The target was a small secreted protein from the leotiomyceta, a large group of fungi. Its sequence was:

Target: MRFFTTTVAIMAGLSASGSAFVIHTYSDEKCEKAVQKDVNIWDSSCADWIDGFKSFKIKTWGGKHQKAYFFAQGGCSSLPGAIDSGYVDSSTHDYKLGECNSYGDTSVNAVNSLAG

The binder was a 71-residue minibinder, and the starting design was the first reference.

Starting design: QIFEEFTFPGKYTEEKALEIYRELKKYFGGMSDEEYASFYLQNARIMQPLPGDPDTDEVKVKVNITPLLNQ

In silico complex, binder last:
Amino acid sequence: MRFFTTTVAIMAGLSASGSAFVIHTYSDEKCEKAVQKDVNIWDSSCADWIDGFKSFKIKTWGGKHQKAYFFAQGGCSSLPGAIDSGYVDSSTHDYKLGECNSYGDTSVNAVNSLAG
Amino acid sequence: QIFEEFTFPGKYTEEKALEIYRELKKYFGGMSDEEYASFYLQNARIMQPLPGDPDTDEVKVKVNITPLLNQ
Repeated sequence: MRFFTTTVAIMAGLSASGSAFVIHTYSDEKCEKAVQKDVNIWDSSCADWIDGFKSFKIKTWGGKHQKAYFFAQGGCSSLPGAIDSGYVDSSTHDYKLGECNSYGDTSVNAVNSLAG
Repeated sequence: QIFEEFTFPGKYTEEKALEIYRELKKYFGGMSDEEYASFYLQNARIMQPLPGDPDTDEVKVKVNITPLLNQ
């Protein structure tokens, strides 16, 4: 029995629905030790970090009414379990572009973005 | 860009998220642990159902495989 099924699709769908927002992630609390840059958190999707990150900067705002959720554990399976949430669109954002964000010593291991 | 979509049976949990990471590591193969961790983070996303959608016994993952085709 296969653990999964798979299919291949040509790009237009995800690029057309666009990135929800883009972040830079860091292994320290002060945005000094970069882990990954230009991580695009796709609309209606969850990005998982195996080792996590301790701080981040928002590089690019997401789409209208996009809301981000940040999780201390892997996967985005329970929105009430998020350690933080906030809007990441350009008009109602709860963050500041380019500013360092952290949750103390708590690592973020998953991030999602949802409309509305 | 070229995407590959995967459908995994079972409910979406923290344990399932780790299972998916490990299974796709086997599927893509040929990468060091560090290369795969970076590739997965940059290019793989677990799809979230819209609010109000029924719970399902499937987890869908989309992976941007374009970087693998440009090597």

Nothing here was measured: the structures, and every effect on binding, are computational predictions.

In the modelled complex, the binder's first strand lay along target residues 5 to 11, joined by backbone hydrogen bonds from Gln1, Phe3, Glu5 and Thr7. Its second strand ran beside target residues 42 to 47, where Ile46 paired with the backbone of Cys46 and Arg45 and Met47 packed on Trp42. Gln48, just beyond that strand, hydrogen-bonded to Ser44 and Cys76. Tyr12 reached the target loop at Gly75 to Ser77, and the two helices covered parts of the stretch from Gln36 to Ile50. Each design below carried one substitution, made in the reference of the moment.

## Tyrosine 21 to methionine

Tyr21 sat on the binder's first helix and packed on the target's Ile50. The substitution exchanged an aromatic ring with a hydroxyl for a flexible, nonpolar chain.

Scored by computation, the tyrosine 21 to methionine design was predicted to be beneficial, and it became the reference. Met21 packed on both Asp48 and Ile50 of the target, and the binder's Gln48 gained a hydrogen bond to Asn112. The flexible chain probably settled more easily against this surface.

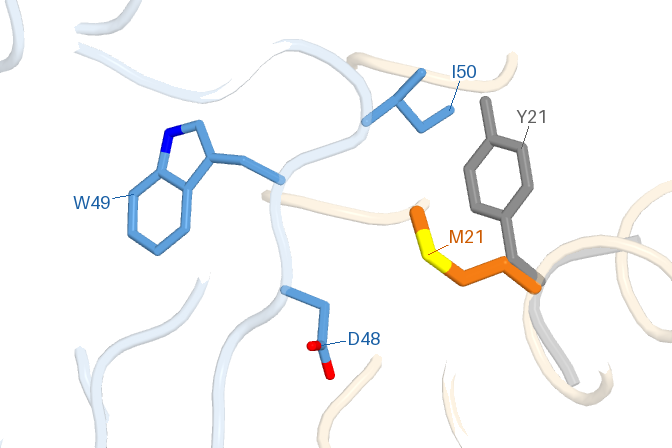
Tyrosine 21 to methionine, with the old side chain in gray, the new one in orange and target residues Asp48, Trp49 and Ile50 in blue. These views use one predicted model apiece and draw its polar contacts as dashes; the text follows the consensus of the predictions, so the two can differ.

## Glutamate 4 to tyrosine

Glu4, on the first strand, hydrogen-bonded to the target's Thr6 and packed on Val8. Tyrosine replaced its negative charge with a large aromatic ring.

Following glutamate 4 to tyrosine, predicted binding to the target was essentially unaltered, and the reference stood. Tyr4 packed on Val8 and Ile10, but backbone hydrogen bonds from Gln1, Phe3 and Glu5 were lost. The added nonpolar contact may have offset those losses.

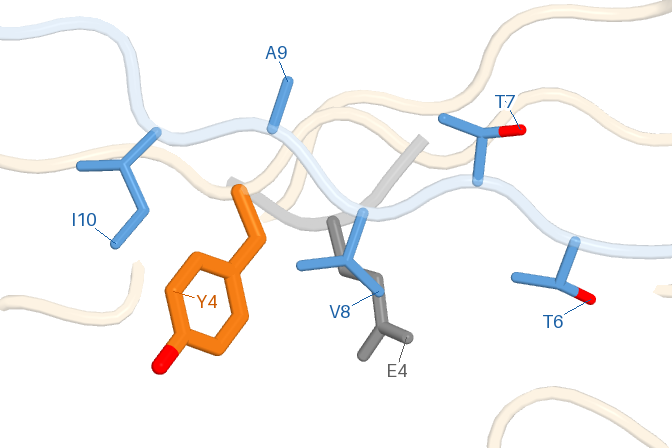
Glutamate 4 to tyrosine, beside target residues Thr6 to Ile10.

## Tyrosine 12 to phenylalanine

Tyr12, in the loop before the first helix, packed on the target's Gly75, Cys76 and Ser77, and its side chain hydrogen-bonded to the backbone of Cys76. Phenylalanine kept the ring and removed only the hydroxyl.

Given tyrosine 12 to phenylalanine, the design was expected to fall far short of the reference, which was retained. Phe12 packed on the same three residues without the hydrogen bond. Loss of that polar contact is the likeliest reason.

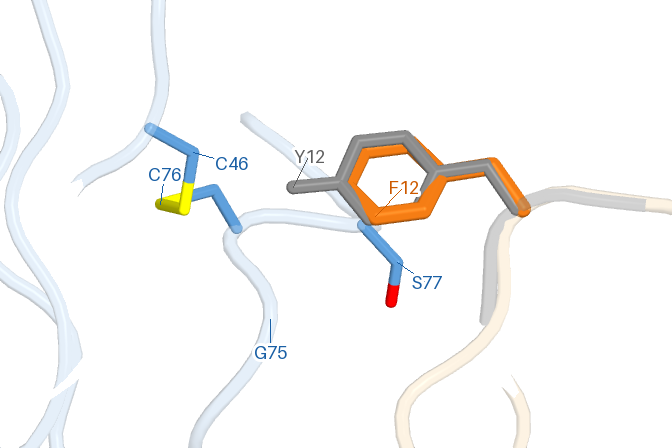
Tyrosine 12 to phenylalanine, with target residues Cys46, Gly75, Cys76 and Ser77.

## Phenylalanine 3 to valine

Phe3, on the first strand, shared backbone hydrogen bonding with the target's Ala9 and packed on Met11 and Trp42. Valine was smaller and not aromatic.

The phenylalanine 3 to valine design was logged with its predicted affinity for the target maintained, so the reference did not change. Val3 kept the backbone bond and the packing on Met11 but lost Trp42. The preserved backbone pairing may explain the tolerance.

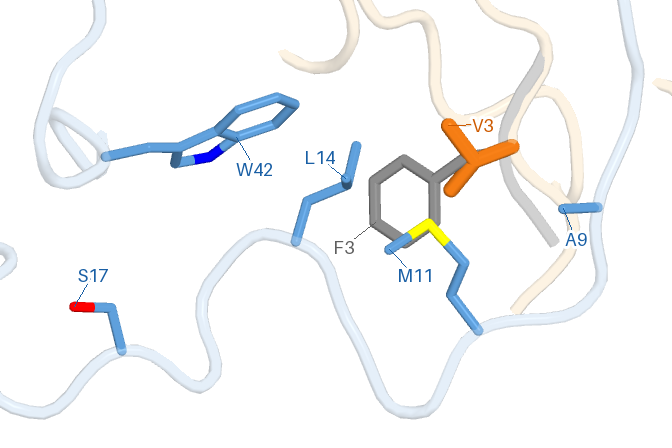
Phenylalanine 3 to valine, near target residues Ala9, Met11, Leu14, Ser17 and Trp42.

## Threonine 7 to phenylalanine

Thr7, further along the first strand, paired through its backbone with the target's Thr5. Phenylalanine put a bulky aromatic ring in place of a small polar side chain.

With threonine 7 to phenylalanine in place, the binder was predicted to underperform the reference by a wide margin, and the substitution was dropped. The model could not place this design reliably on the target, so no new contacts can be described. The ring may simply have been too large here.

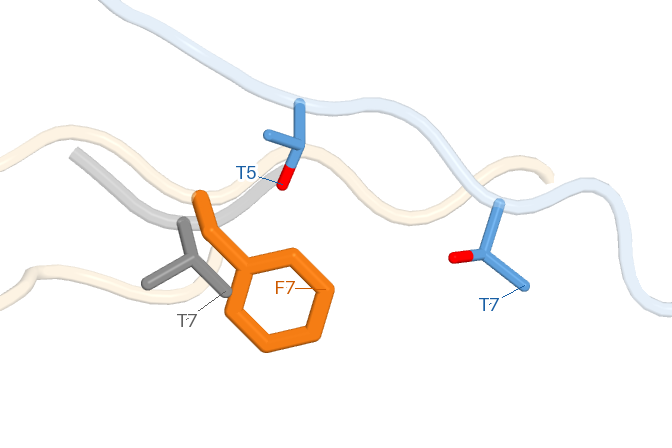
Threonine 7 to phenylalanine, with target residues Thr5 and Thr7.

## Isoleucine 2 to aspartate

Ile2, on the first strand, made only slight contact with the target's Val8, Ala9 and Ile10. Aspartate was smaller and negatively charged.

Introducing isoleucine 2 to aspartate was predicted to lower affinity for the target sharply, and the reference stayed. Asp2 only grazed Ala9 and Ile10, and Gln48 lost its hydrogen bond to Asn112. A charge beside nonpolar residues was probably unfavorable, though such slight contacts do not fully account for so large an effect.

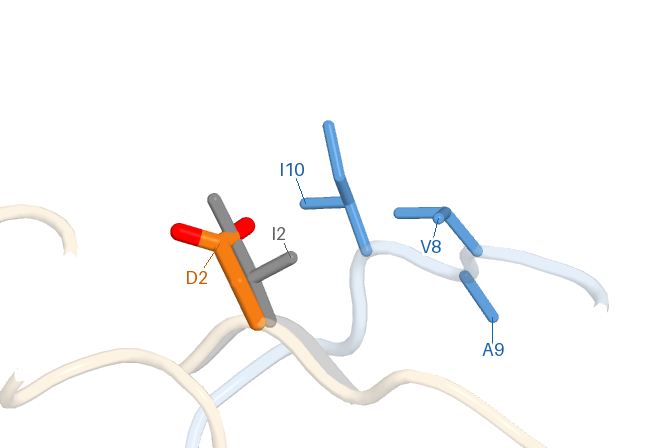
Isoleucine 2 to aspartate, beside target residues Val8, Ala9 and Ile10.

## Glutamine 1 to serine

Gln1, at the start of the first strand, shared a backbone hydrogen bond with the target's Met11. Serine shortened the side chain while keeping it polar and uncharged.

Scored against the reference, the glutamine 1 to serine design was predicted to be inconsequential, and it was not carried forward. Ser1 made the same backbone bond, which presumably depended little on the side chain.

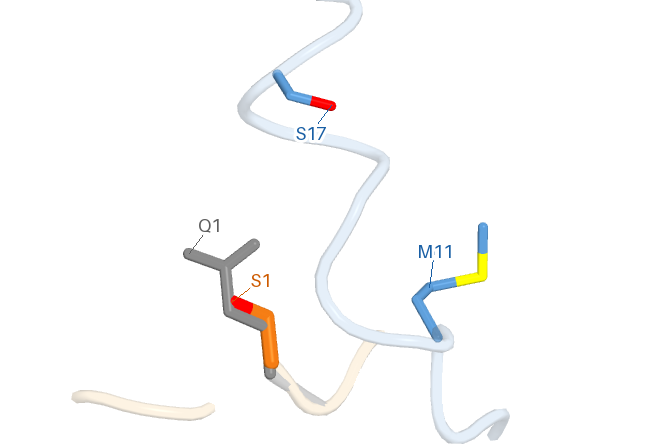
Glutamine 1 to serine, with target residues Met11 and Ser17.

## Leucine 50 to glutamate

Leu50, in the loop after the second strand, lightly touched the target's Ser44 and Leu114. Glutamate exchanged a nonpolar side chain for a negatively charged one.

Following leucine 50 to glutamate, predicted binding to the target was enhanced, and this design became the reference. Glu50 hydrogen-bonded to Ser44 and to the backbone of Ala115, on which it also packed. Hydrogen bonds at Thr6 from Glu4 and Glu5 were lost. The new polar contacts, impossible for leucine's side chain, probably outweighed them.

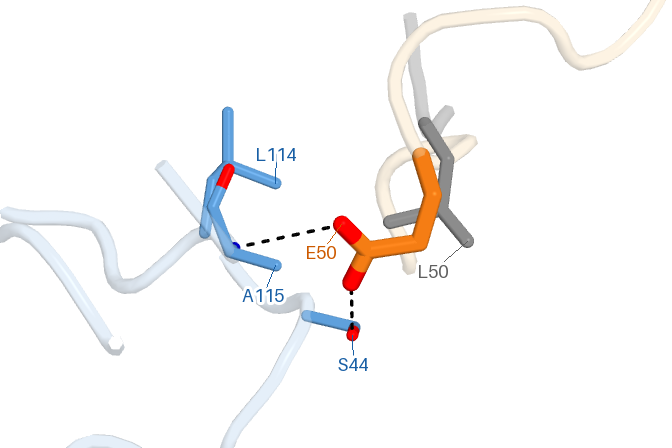
Leucine 50 to glutamate, with target residues Ser44, Leu114 and Ala115.

## Arginine 45 to alanine

Arg45, on the second strand, hydrogen-bonded through its side chain to the backbone of the target's Asn40 and packed on Trp42, Ser45 and Ala47. Alanine left only a methyl group.

Given arginine 45 to alanine, the design was expected to fall far short of the reference, which was kept. The modelled complex was too uncertain to yield contacts. Alanine's side chain can neither hydrogen-bond nor reach as far as arginine's, which plausibly explains the loss.

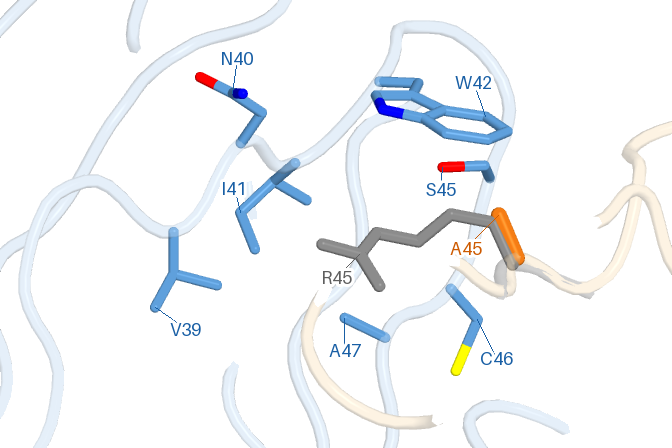
Arginine 45 to alanine, laid onto the earlier design's pose, with target residues Val39 to Trp42 and Ser45 to Ala47.

## Phenylalanine 8 to leucine

Phe8, near the end of the first strand, packed on the target's Phe4. Leucine stayed nonpolar but lost the aromatic ring.

The phenylalanine 8 to leucine design was logged with its predicted affinity for the target worsened, and the reference stood. Leu8 held no steady contact with the target, and Met21 and Leu41 each lost a contact too. The missing ring probably cost the packing on Phe4.

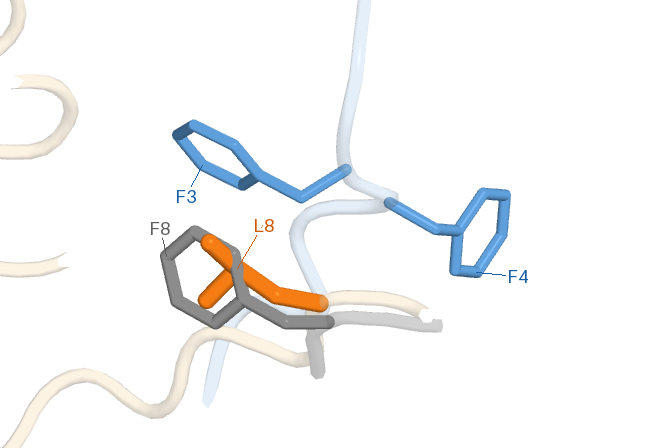
Phenylalanine 8 to leucine, with target residues Phe3 and Phe4.

## Isoleucine 46 to phenylalanine

Ile46, in the second strand, paired through its backbone with the target's Cys46. Phenylalanine was nonpolar too, but larger and aromatic.

With isoleucine 46 to phenylalanine in place, the binder was predicted to underperform the reference heavily, so the change was discarded. No dependable placement on the target emerged. The extra bulk may have disturbed the strand.

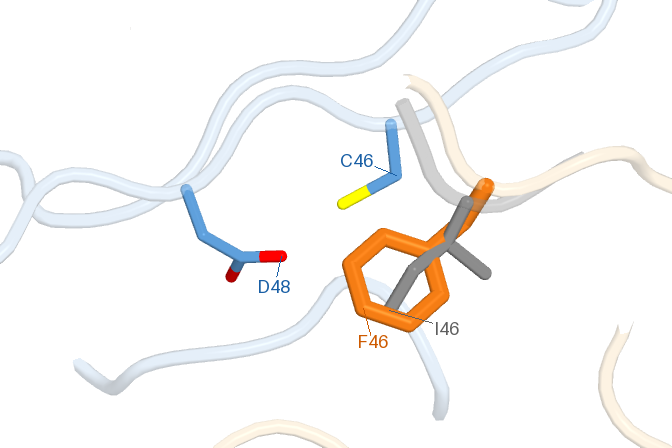
Isoleucine 46 to phenylalanine, laid onto the earlier design's pose, with target residues Cys46 and Asp48.

## Glutamate 4 to aspartate

In the current reference, Glu4 packed on the target's Val8 but no longer hydrogen-bonded to Thr6. Aspartate kept the charge on a shorter side chain.

Introducing glutamate 4 to aspartate was predicted to leave affinity for the target about the same, and the reference was unchanged. Asp4 made only faint contact with Thr7, and Phe3 lost its packing on Met11, while Glu50 gained packing on Leu114. The shorter reach probably explains the lost Val8 contact, which seems to have mattered little.

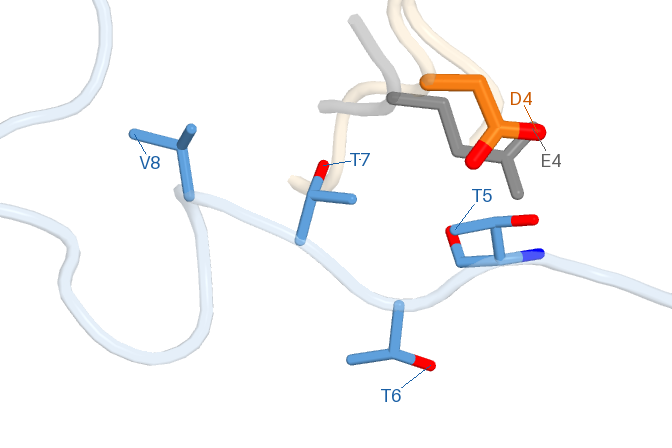
Glutamate 4 to aspartate, beside target residues Thr5 to Val8.

## Glutamine 48 to glutamate

Gln48, in the loop after the second strand, shared a backbone hydrogen bond with the target's Ser44. Its side chain hydrogen-bonded to Asn112 and the backbone of Cys76, and it packed on Cys46. Glutamate was similar in size but negatively charged.

Scored in its turn, the glutamine 48 to glutamate design was predicted to be strongly detrimental, and the reference remained. The model gave no trustworthy placement. With size nearly unchanged, the swap of a neutral amide for a charged acid is the likely cause.

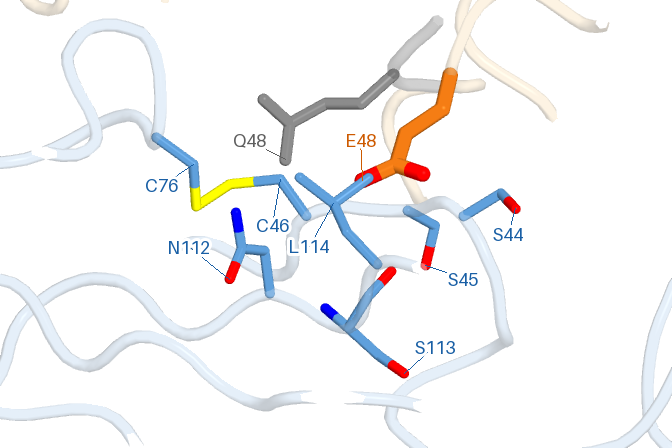
Glutamine 48 to glutamate, laid onto the earlier design's pose, with target residues Ser44 to Cys46, Cys76 and Asn112 to Leu114.

## Proline 51 to leucine

Pro51, in the loop beside Glu50, only brushed the target's Ala115. Leucine was also nonpolar but lacked proline's rigid ring.

Following proline 51 to leucine, predicted binding to the target was greatly reduced, and the reference held. The binder was modelled in a different position, with Leu51 lightly touching Val35. Loss of proline's rigidity may have contributed; the slight original contact does not explain the result.

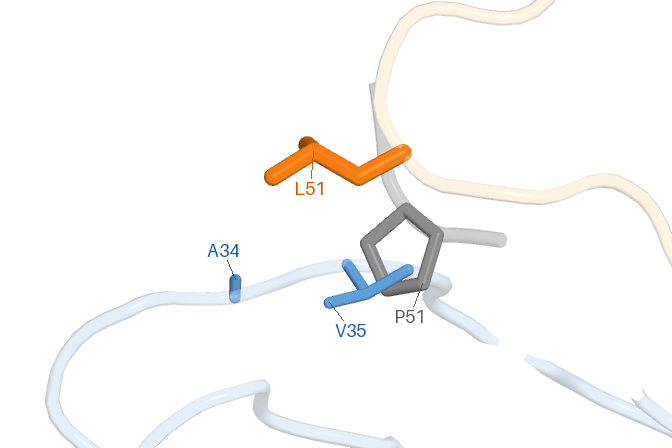
Proline 51 to leucine, with the old binder laid onto the new pose and target residues Ala34 and Val35.

## Proline 51 to tyrosine

The same proline, still grazing the target's Ala115, was next replaced by a large aromatic residue with a hydroxyl.

Given proline 51 to tyrosine, the design was expected to fall far short of the reference, which again stood. No reliable placement was found. As with leucine, the loss of proline's rigid ring is a possible reason.

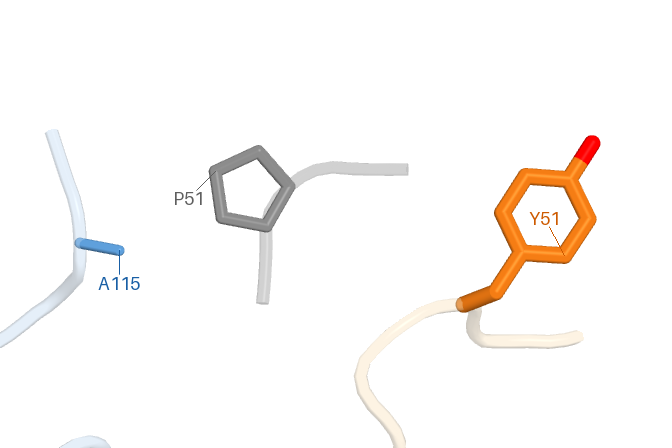
Proline 51 to tyrosine, laid onto the earlier design's pose, with target residue Ala115.

## Glutamine 1 to glutamate

In the current reference, Gln1 lightly touched the target's Met11, Ala12 and Ser15. Glutamate kept its approximate size but added a negative charge.

The glutamine 1 to glutamate design was logged with its predicted affinity for the target worsened, and it was set aside. Glu1 made slight contact with Leu14, Ser15 and Ala16 instead. The added charge is the probable cause, since uncharged serine had been tolerated.

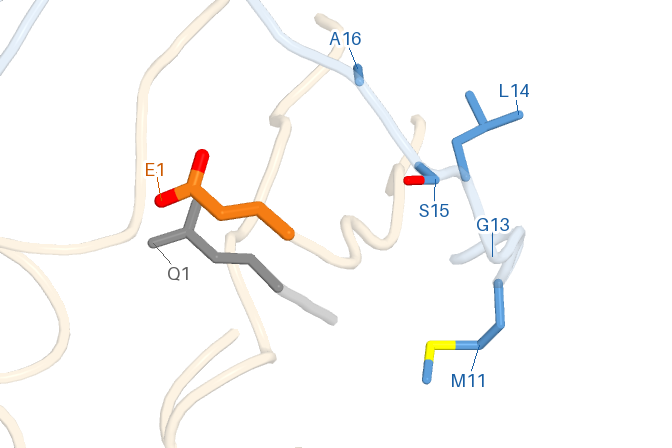
Glutamine 1 to glutamate, with target residues Met11 and Gly13 to Ala16.

## Leucine 41 to alanine

Leu41, on the second helix, packed on the target's Gln36, Val39 and Trp49. Alanine cut the side chain back to a methyl group.

With leucine 41 to alanine in place, the binder was predicted to outperform the reference, and it took over that role. Ala41 packed only on Trp49, while hydrogen bonds from Glu4 and Glu5 to Thr6 returned and Glu14 gained one to Ser77. The smaller side chain may have let the binder settle better elsewhere, but its own contacts do not explain the gain.

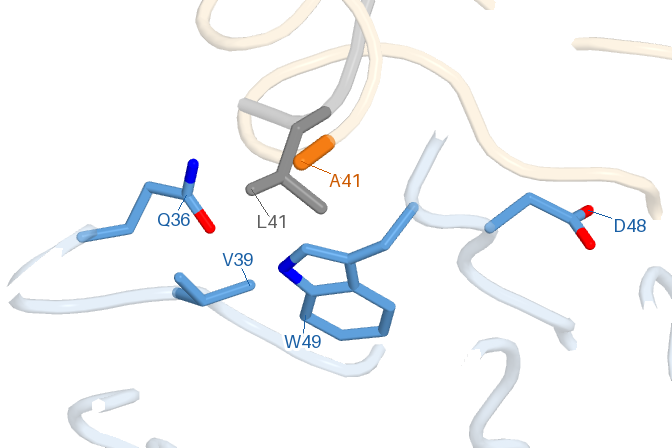
Leucine 41 to alanine, with target residues Gln36, Val39, Asp48 and Trp49.

## Glutamate 50 to methionine

Glu50 hydrogen-bonded to the target's Ser44 and the backbone of Ala115, and packed on Leu114 and Ala115. Methionine was of similar length but uncharged and nonpolar.

Introducing glutamate 50 to methionine was predicted to lower affinity for the target, and the reference was retained. Met50 only skimmed the same three residues. Its side chain could not replace the lost hydrogen bonds, which probably accounts for the result.

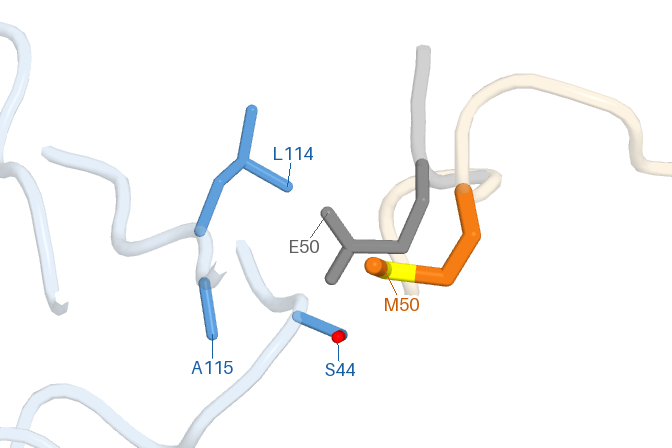
Glutamate 50 to methionine, with target residues Ser44, Leu114 and Ala115.

## The final design

The best design therefore carried methionine 21, glutamate 50 and alanine 41, and was predicted to bind far better than the starting design.

Final design: QIFEEFTFPGKYTEEKALEIMRELKKYFGGMSDEEYASFYAQNARIMQPEPGDPDTDEVKVKVNITPLLNQ

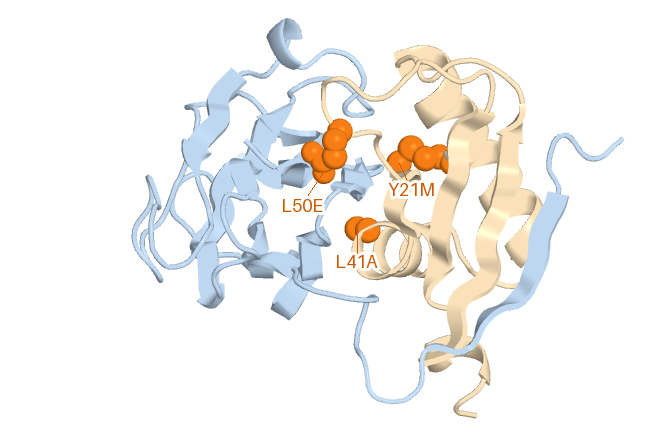
The whole final complex, with the target in pale blue, the binder in pale orange and the side chains that differ from the start as orange spheres.

## What this target wants from a binder

The predictions favored a binder whose first strand paired with target residues 5 to 11 and whose second strand and following loop held residues 40 to 46, Cys76 and the end of the chain.

On the first strand, position 8 favored an aromatic ring against Phe4, and position 7 favored threonine over bulky phenylalanine. Position 2 favored isoleucine over a charge. Position 1 accepted glutamine or serine but not glutamate, while positions 3 and 4 tolerated every change tried.

The most demanding side chains made polar contacts: the hydroxyl of Tyr12 at Cys76, the long side chain of Arg45 at Asn40, and the neutral amide of Gln48 at Cys76 and Asn112. At position 50, glutamate was preferred to both leucine and methionine, consistent with its hydrogen bonds to Ser44 and Ala115.

On the helices, flexible methionine suited position 21 better than tyrosine, and small alanine suited position 41 better than leucine, for reasons less clear. The predictions advise against phenylalanine at position 46 and against replacing Pro51, where leucine and tyrosine both failed although the proline itself hardly met the target.